The target is the protein with UniProt accession A7UA95.

Target sequence: ASLSLLSISDLVPDLQFIFFWMSNAIEILYFIQQKSPAYMQTIELMDDKAGSKESLLSATISANEEAMTILEEVIMYTFQQCVYYITKTLYVVLPGLLDCNPFGTEPSSEQCRRAAGVCVCAVCVMPEAVRRVVSVFQTTSDLLQQYQVHSEIQSQMFAYLFFFTNVSLFNQLIDKGPARGWFQRSRVLQIQASVKILLDWAKGAGHNHLAQKFFAKFCSTVTILASPPQQLSQMSWKALCAEHPSLKPVQLHRILTQYQLMAELGPLPIWQPSSEDEAYIYRTVDLLESFENH

Starting minibinder: SLRKRAEELIRKAQELLEKVEELIREAEEKGAPEEVEELLKEAEELAQAAKFLARLALIALERGDPELARLLLEAAKILLDLAEELIKRAERLLE

Predicted structure:
């Protein structure tokens, strides 16, 4: 399918069926879990005149455990299908966050005149690239609410989506950033502003804690890169590690190297890695993150 | 075929639900112990769940997802077999 056919709205009909199966499997699983102790107790209290009580109890226990196992497989299968469709769309739209300019866009005068009487919504002033990303998260939230998916499953889904966003953006910045000019300070400030729009969405949707936890590596990277030289040059390697625990030594070293190039700074003694970290700053196999490591 | 399995499970579930309804009326007429009514209520709920899972499997087949359909039918059969065993036990207790 073309990139224009990968918008989240084109996938909504398929996602609706998958969420429908998921939500019903969850309800039946919950039913079995809540009812099983009661009717097993009923069997245990029965008169065993026919000599078959223990056989019925054993069959009941076995059937309930097997049914719950299969229903858990259905839930996992449908969850993975949802994630597959959603992240397929995210993979296509996320790189646009690194190239867009959120400061230079004026809102449409017609849409903003209508909205100005009520509110100036972030969608009206949002670059297209940011809007596409936010739309994926918002559509996912709407579907989860529409199908009344259990809150724990909703949290797991958004945790994974923030993790996926984190890995995708971090890897592209590190891998392609030098060639694309993404480490230039004006570009970093634009990226920071775009990320803030997504983080504001997460806060408004009640997912701030998941974004803080699972989107941390990219956000830390941008925070460091956006720091004024006067402030960052006063922070030691140890202080930076303490403020940004999500960053591996090789990753922090690479980020500081790019910062030095763009800020026209020479090597700084206070950025010398600790002796424990010195062997790790050369581990290029650890530079990029895996989509498999959650 | 998986469609044929689904339709068979739905038919069987409906038969068991009709039998449960008959046994509930019999239990009320005979003043049967509370344990019999509880077995029959559980069998009814299991048969309804099995029927619903089998209908979901038909939808999965129409959408071209036989793996999902197979899982749903496996769960449906397990629940239906348990419902039938509870019904047989309830029948013995009513005699």
């Amino acid at each position: 399918a073309s990139l224009s056919l990968l918008s989240i709205s084109d996938l909504v009909p398929d996602l609706q069926f998958i969420f429908f199966w998921m939500s019903n499997a969850i309800e039946i699983l919950y039913f079995i879990q809540q009812k099983s102790p009661a009717y097993m107790q009923t069997i245990e209290l029965m008169d065993d005149k026919a000599g078959s009580k223990e056989s019925l109890l054993s069959a009941t226990i076995s059937a309930n455990e097997e049914a719950m196992t299969i229903l858990e497989e259905v839930i996992m299968y449908t969850f993975q299908q949802c994630v597959y469709y959603i992240t397929k769309t995210l993979y296509v739209v996320l790189p646009g966050l690194l190239d867009c300019n959120p400061f230079g866009t004026e809102p449409s005068s017609e849409q903003c005149r209508r909205a100005a009487g009520v509110c100036v919504c972030a969608v009206c002033v949002m670059p297209e690239a940011v809007r596409r990303v936010v739309s994926v998260f918002q559509t996912t939230s709407d579907l989860l609410q529409q199908y009344q998916v259990h809150s724990e499953i909703q949290s797991q889904m958004f945790a994974y989506l923030f993790f996926f966003t984190n890995v995708s953006l971090f890897n592209q910045l590190i891998d392609k950033g030098p060639a694309r000019g993404w480490f230039q300070r004006s570009r970093v400030l634009q990226i920071q502003a775009s990320v803030k729009i997504l983080l504001d969405w997460a806060k408004g949707a009640g997912h701030n804690h998941l974004a803080q936890k699972f989107f941390a590596k990219f956000c830390s990277t941008v925070t460091i890169l956006a720091s004024p030289p006067q402030q960052l040059s006063q922070m030691s390697w140890k202080a930076l590690c303490a403020e940004h625990p999500s960053l591996k030594p090789v990753q922090l070293h690479r980020i500081l190297t790019q910062y030095q190039l763009m800020a026209e700074l020479g090597p700084l003694p206070i950025w010398q890695p600790s002796s424990e970290d010195e062997a790790y700053i050369y581990r290029t196999v650890d530079l990029l993150e895996s989509f498999e490591n959650h | 075929s998986l469609r044929k399995r689904a339709e068979e499970l739905i038919r069987k579930a409906q038969e068991l639900l009709e039998k449960v309804e008959e046994l509930i009326r019999e239990a009320e007429e005979k003043g049967a112990p509370e344990e019999v009514e509880e077995l029959l209520k559980e069998a009814e709920e299991l048969a309804q769940a099995a029927k619903f899972l089998a209908r979901l499997a038909l939808i999965a087949l129409e959408r071209g997802d036989p793996e999902l359909a197979r899982l749903l039918l496996e769960a449906a059969k397990i629940l239906l077999d348990l419902a039938e065993e509870l019904i047989k036990r309830a029948e013995r207790l009513l005699e």

All structures and effects on binding are computed predictions, not measurements.

## Step 1: L82I, R89E

Does the L82I/R89E variant bind more tightly than its parent, the best design so far?

Result: Yes, it is predicted to, and it becomes the parent. I82 keeps target A63 and trades T60 for Y39 and N64. E89 stays against target L56 but loses arginine's M46 contact and S52 hydrogen bond. Neither change can be credited alone.

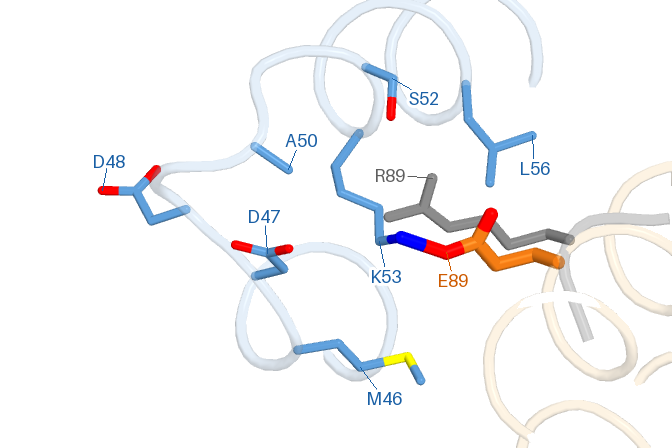
R89E near target M46, S52 and L56, with the old side chain gray, the new orange and the target blue. In every panel, a dashed line is a polar contact in that particular model; some don't hold up in repeat predictions, and the text doesn't count them.

## Step 2: E74K, I82F, E85R

Do E74K, I82F and E85R compromise binding?

Result: Yes, severely, in the prediction. K74 settles against target I70, F82 trades target N64 for T60, and R85 only grazes the surface. Hydrogen bonds from binder L56 and D65 to target W21 and Q81 disappear, suggesting a disturbed fit farther along the interface.

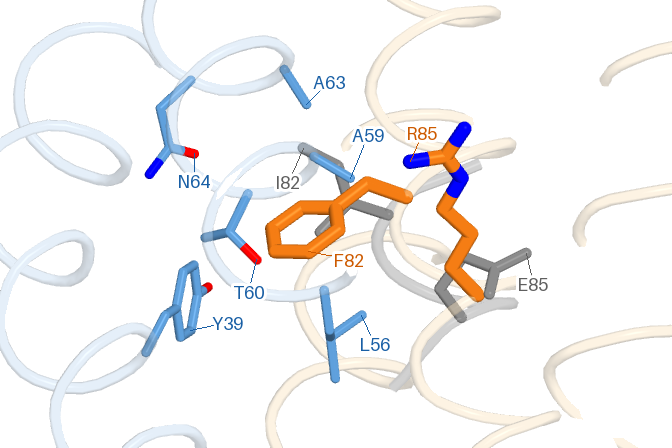
I82F and E85R near target Y39, L56, T60 and A63.

## Step 3: L68F, I82L

How does the L68F/I82L variant fare against the parent?

Result: Its predicted binding is far worse. It cannot be placed reliably on the target, so its contacts are unknown. Binder L68 had nestled among target W21, V74, Y77 and T78. Since leucine at 82 was accommodated in the starting design, crowding by the rigid F68 ring is the likelier cause.

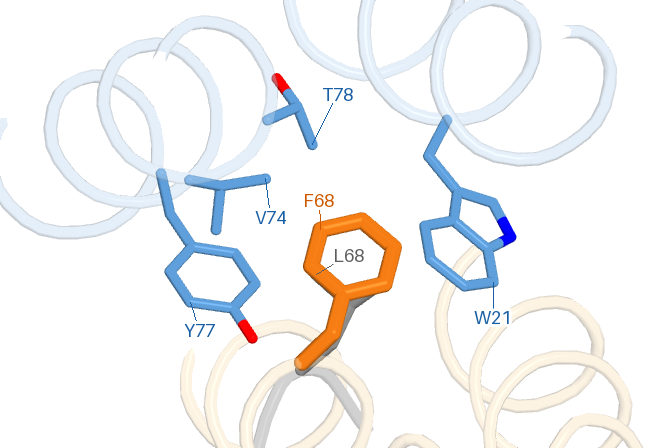
L68F among target W21, V74, Y77 and T78.

## Step 4: I82W

What would you expect from I82W alone?

Result: Expect stronger binding; W82 is carried forward. Tryptophan keeps isoleucine's contacts with target Y39, A63 and N64 and adds I32 and T60. Its broad ring plausibly fills the space between these target helices better.

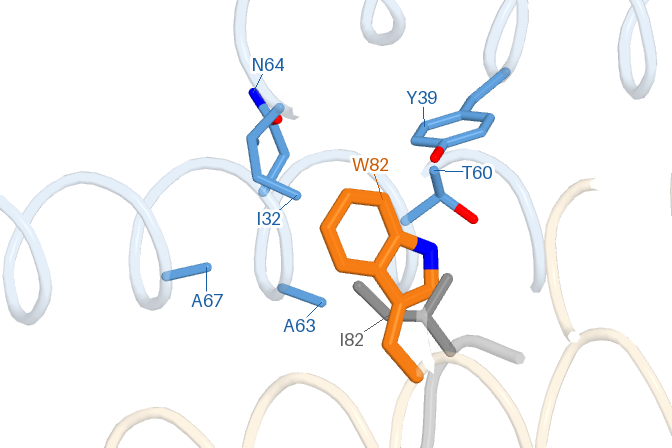
I82W among target I32, Y39, T60, A63 and N64.

## Step 5: W82L, E85Y

Do W82L and E85Y push affinity up or down?

Result: Neither direction, by the prediction, so the parent stays. L82 retains only target T60 and A63, while Y85 rests on target L56 and A59, where glutamate hardly reached. The gain may offset the loss.

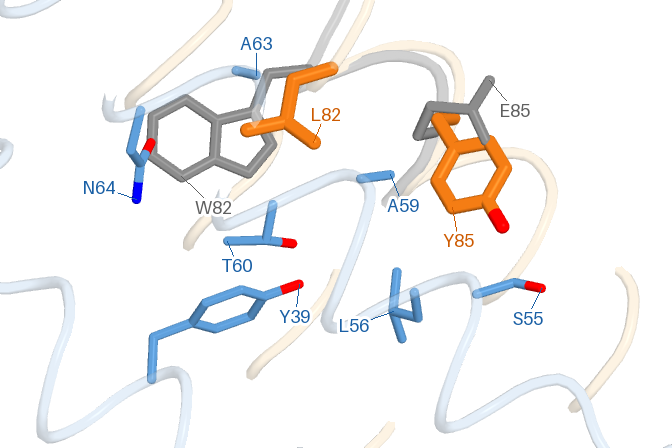
W82L and E85Y near target L56, A59, T60 and A63.

## Step 6: I59Y, D65N

Does the I59Y/D65N variant bind more tightly than the parent?

Result: No, computed binding is essentially unchanged, and neither change is kept. Y59 adds target F20 to F17 and W21, and neutral N65 preserves the hydrogen bonds to target Y77 and Q81. Binder R63, however, loses its salt bridge to target D14, perhaps cancelling any benefit.

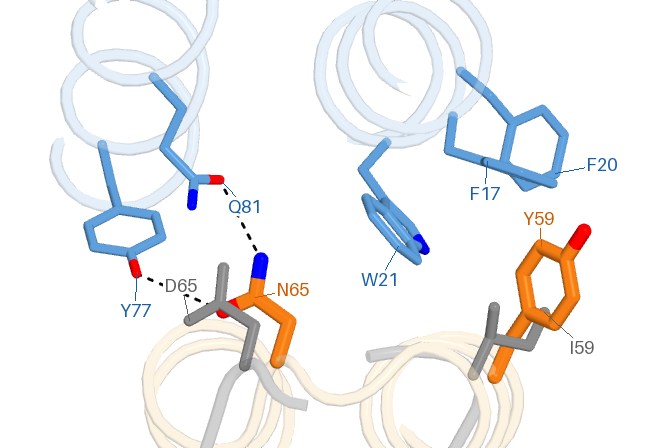
I59Y and D65N near target F17, F20, W21, Y77 and Q81.

## Step 7: W82M, E85R, E89L

Do W82M, E85R and E89L compromise binding?

Result: Yes, modelled binding weakens. Of tryptophan's target partners, M82 keeps only A63. R85 skims the surface, and L89 touches target M46 and L56, as E89 does in this parent. Lost packing at 82 is a plausible cause.

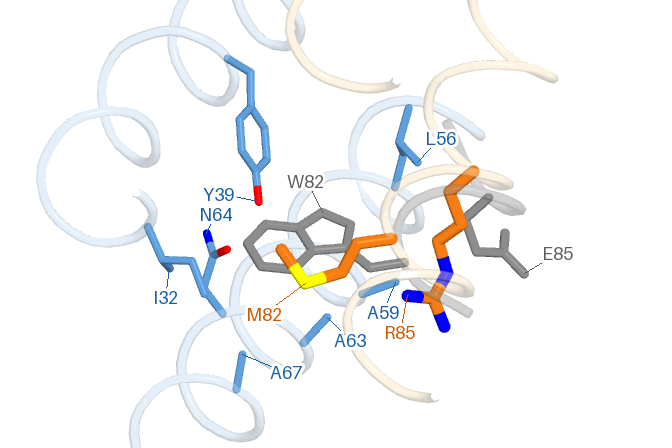
W82M and E85R near target I32, Y39, A59 and A63.

## Step 8: E42Y, E85L

How does the E42Y/E85L variant compare with the parent?

Result: It is predicted to fare about equally and is not kept. Y42 exchanges a hydrogen bond to target T42 for bonds to S36 and, through backbone, Y39, and lies against F31 and K35. L85 reaches target L56 and A59. Possibly offsetting this, binder E45 loses its salt bridge to target K35, and binder W82 leaves target Y39.

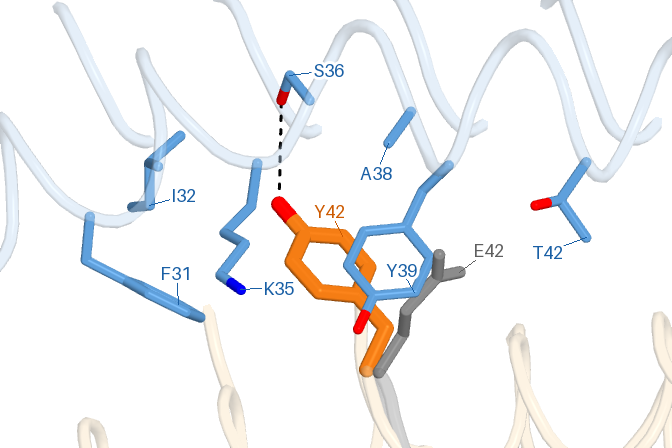
E42Y near target F31, K35, S36, Y39 and T42.

## Step 9: E42Y, E67R, W82L

What would you expect from E42Y, E67R and W82L together?

Result: Expect slightly stronger binding; this becomes the parent. Y42 now meets target Y39 and T60 and hydrogen-bonds to N64, all former partners of binder W82. The smaller L82, touching target T60 and A63, may leave room for that ring. R67 leans on target Y77, as glutamate did.

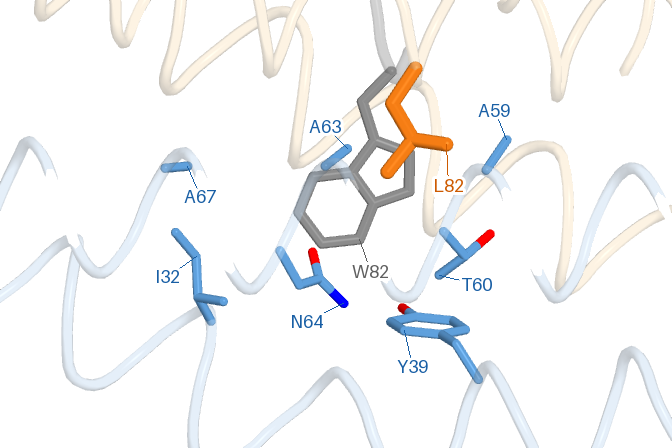
W82L near target I32, Y39, T60, A63 and N64.

## Step 10: Y42E, I59W, R67E

Do Y42E, I59W and R67E move affinity up or down?

Result: Down, in the prediction. E42 gives up target T60 and N64 and bonds to T42 again, while E67 stays on target Y77. W59 keeps target W21 but trades F17 for F20. Its effect cannot be separated from the reversions.

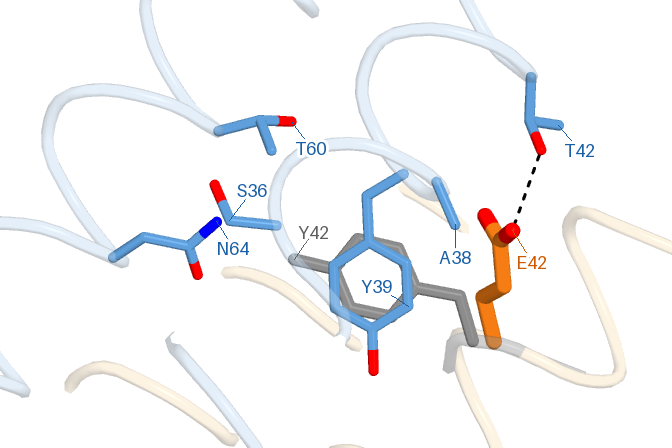
Y42E near target Y39, T42, T60 and N64.

## Step 11: Y42E, L56F, R67E

Does the Y42E/L56F/R67E variant bind more tightly than the parent?

Result: No; predicted binding is far weaker. E42 retains only target Y39, and E67 scarcely reaches target Y77. Binder F56 adds target N24 but loses the backbone hydrogen bond to W21, suggesting that the bulkier ring shifts the helix.

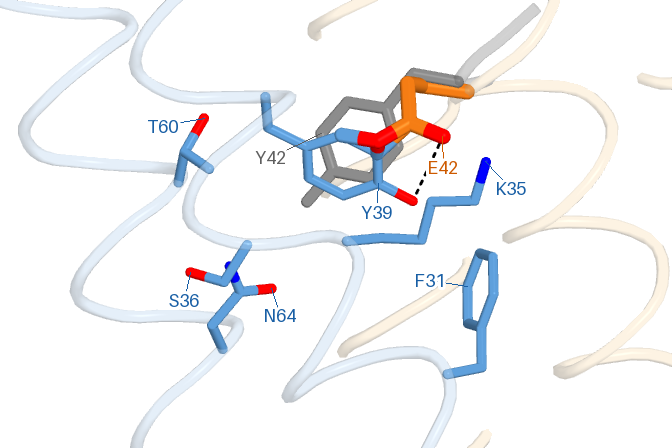
Y42E near target F31, K35, Y39, T60 and N64.

## Step 12: Y42E, R67E, L82M

Do Y42E, R67E and L82M compromise binding?

Result: Yes, computed binding falls sharply. E42 loses target T60 and N64, M82 trades target T60 for N64, and E67 remains on target Y77. Binder E45 also loses its hydrogen bond to target Y39. Withdrawing both 42 and 82 from T60 may contribute.

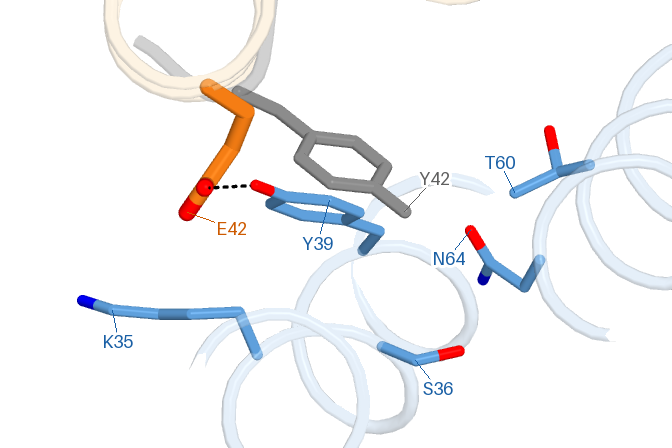
Y42E beside target K35, S36, Y39, T60 and N64.

## Step 13: Y42E, R63W, R67E

How does the Y42E/R63W/R67E variant fare?

Result: It is predicted to fare worse. W63 adds target I18 but replaces the salt bridge to D14 with a hydrogen bond. E42 again leaves target T60 and N64, and E67 only brushes target Y77. The lost charge pairing, the reversions or both could be responsible.

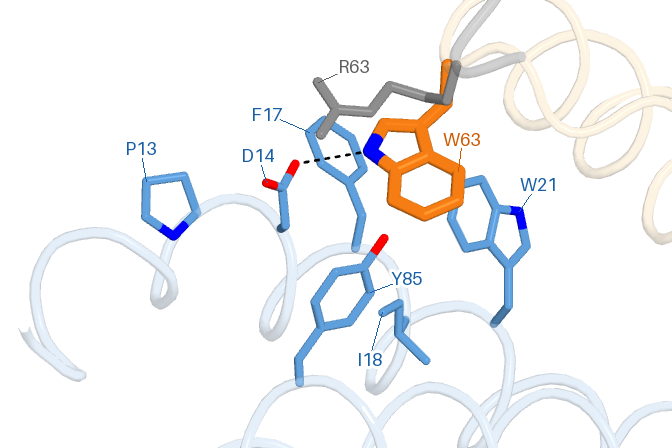
R63W near target D14, F17, I18 and W21.

## Step 14: Y42E, I59L, R67E

What would you expect from Y42E, I59L and R67E?

Result: Expect weaker binding, probably, though this is uncertain. L59 adds target F20, but E42 loses target T60 and N64, and binder E45 loses its salt bridge to target K35. E67 also sits near target E73, where like charges may repel.

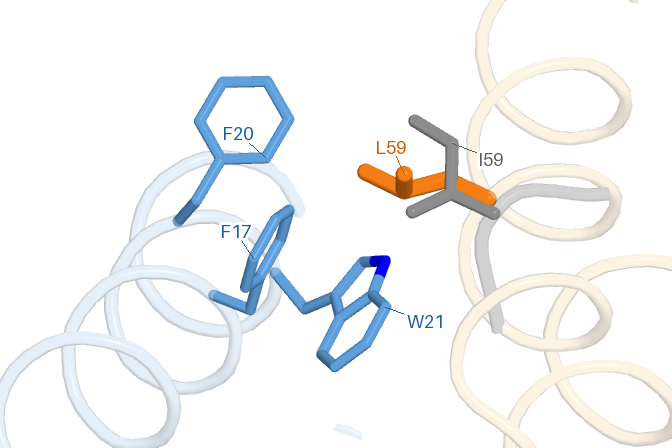
I59L beside target F17, F20 and W21.

## What the target wants

The best design comes from step 9. It carries E42Y, E67R and R89E and is predicted to bind far better than the start.

Final sequence: SLRKRAEELIRKAQELLEKVEELIREAEEKGAPEEVEELLKYAEELAQAAKFLARLALIALERGDPRLARLLLEAAKILLDLAEELIKEAERLLE

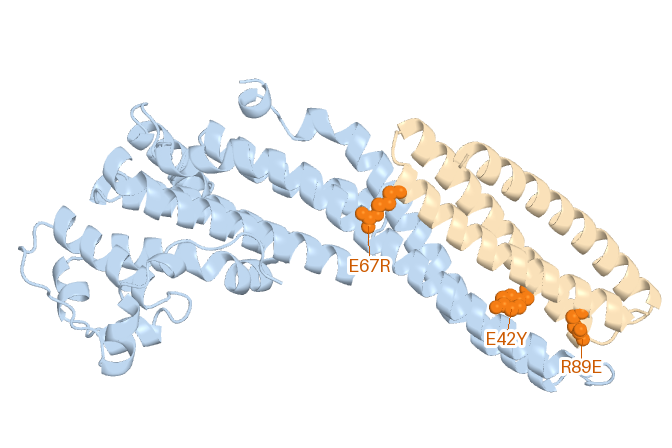
The final complex, with the target pale blue, the binder pale orange and side chains that differ from the start as orange spheres.

The predictions favor a largely aliphatic face on the binder's second and third helices. Binder L56, I59, A60 and L68 surround target W21, while binder L71, L72, A75, I78 and L79 follow the target helix from A63 to V74.

Near target Y39, T60 and N64, they favor a large aromatic side chain: tryptophan over isoleucine at binder 82 or, slightly better in combination with R67, tyrosine at 42 beside leucine at 82.

Around this core, the favored design pairs binder R63 with target D14 and binder E45 with target K35, and places a hydrogen-bonding side chain at binder 65 facing target Y77 and Q81.

The predictions discourage phenylalanine at binder 56, 68 or 82, methionine at 82, tryptophan at 59 or 63, and restoring glutamate at both 42 and 67 alongside L82, although each was tried only with other changes. Extra packing from binder 59 or 85 brings no evident gain.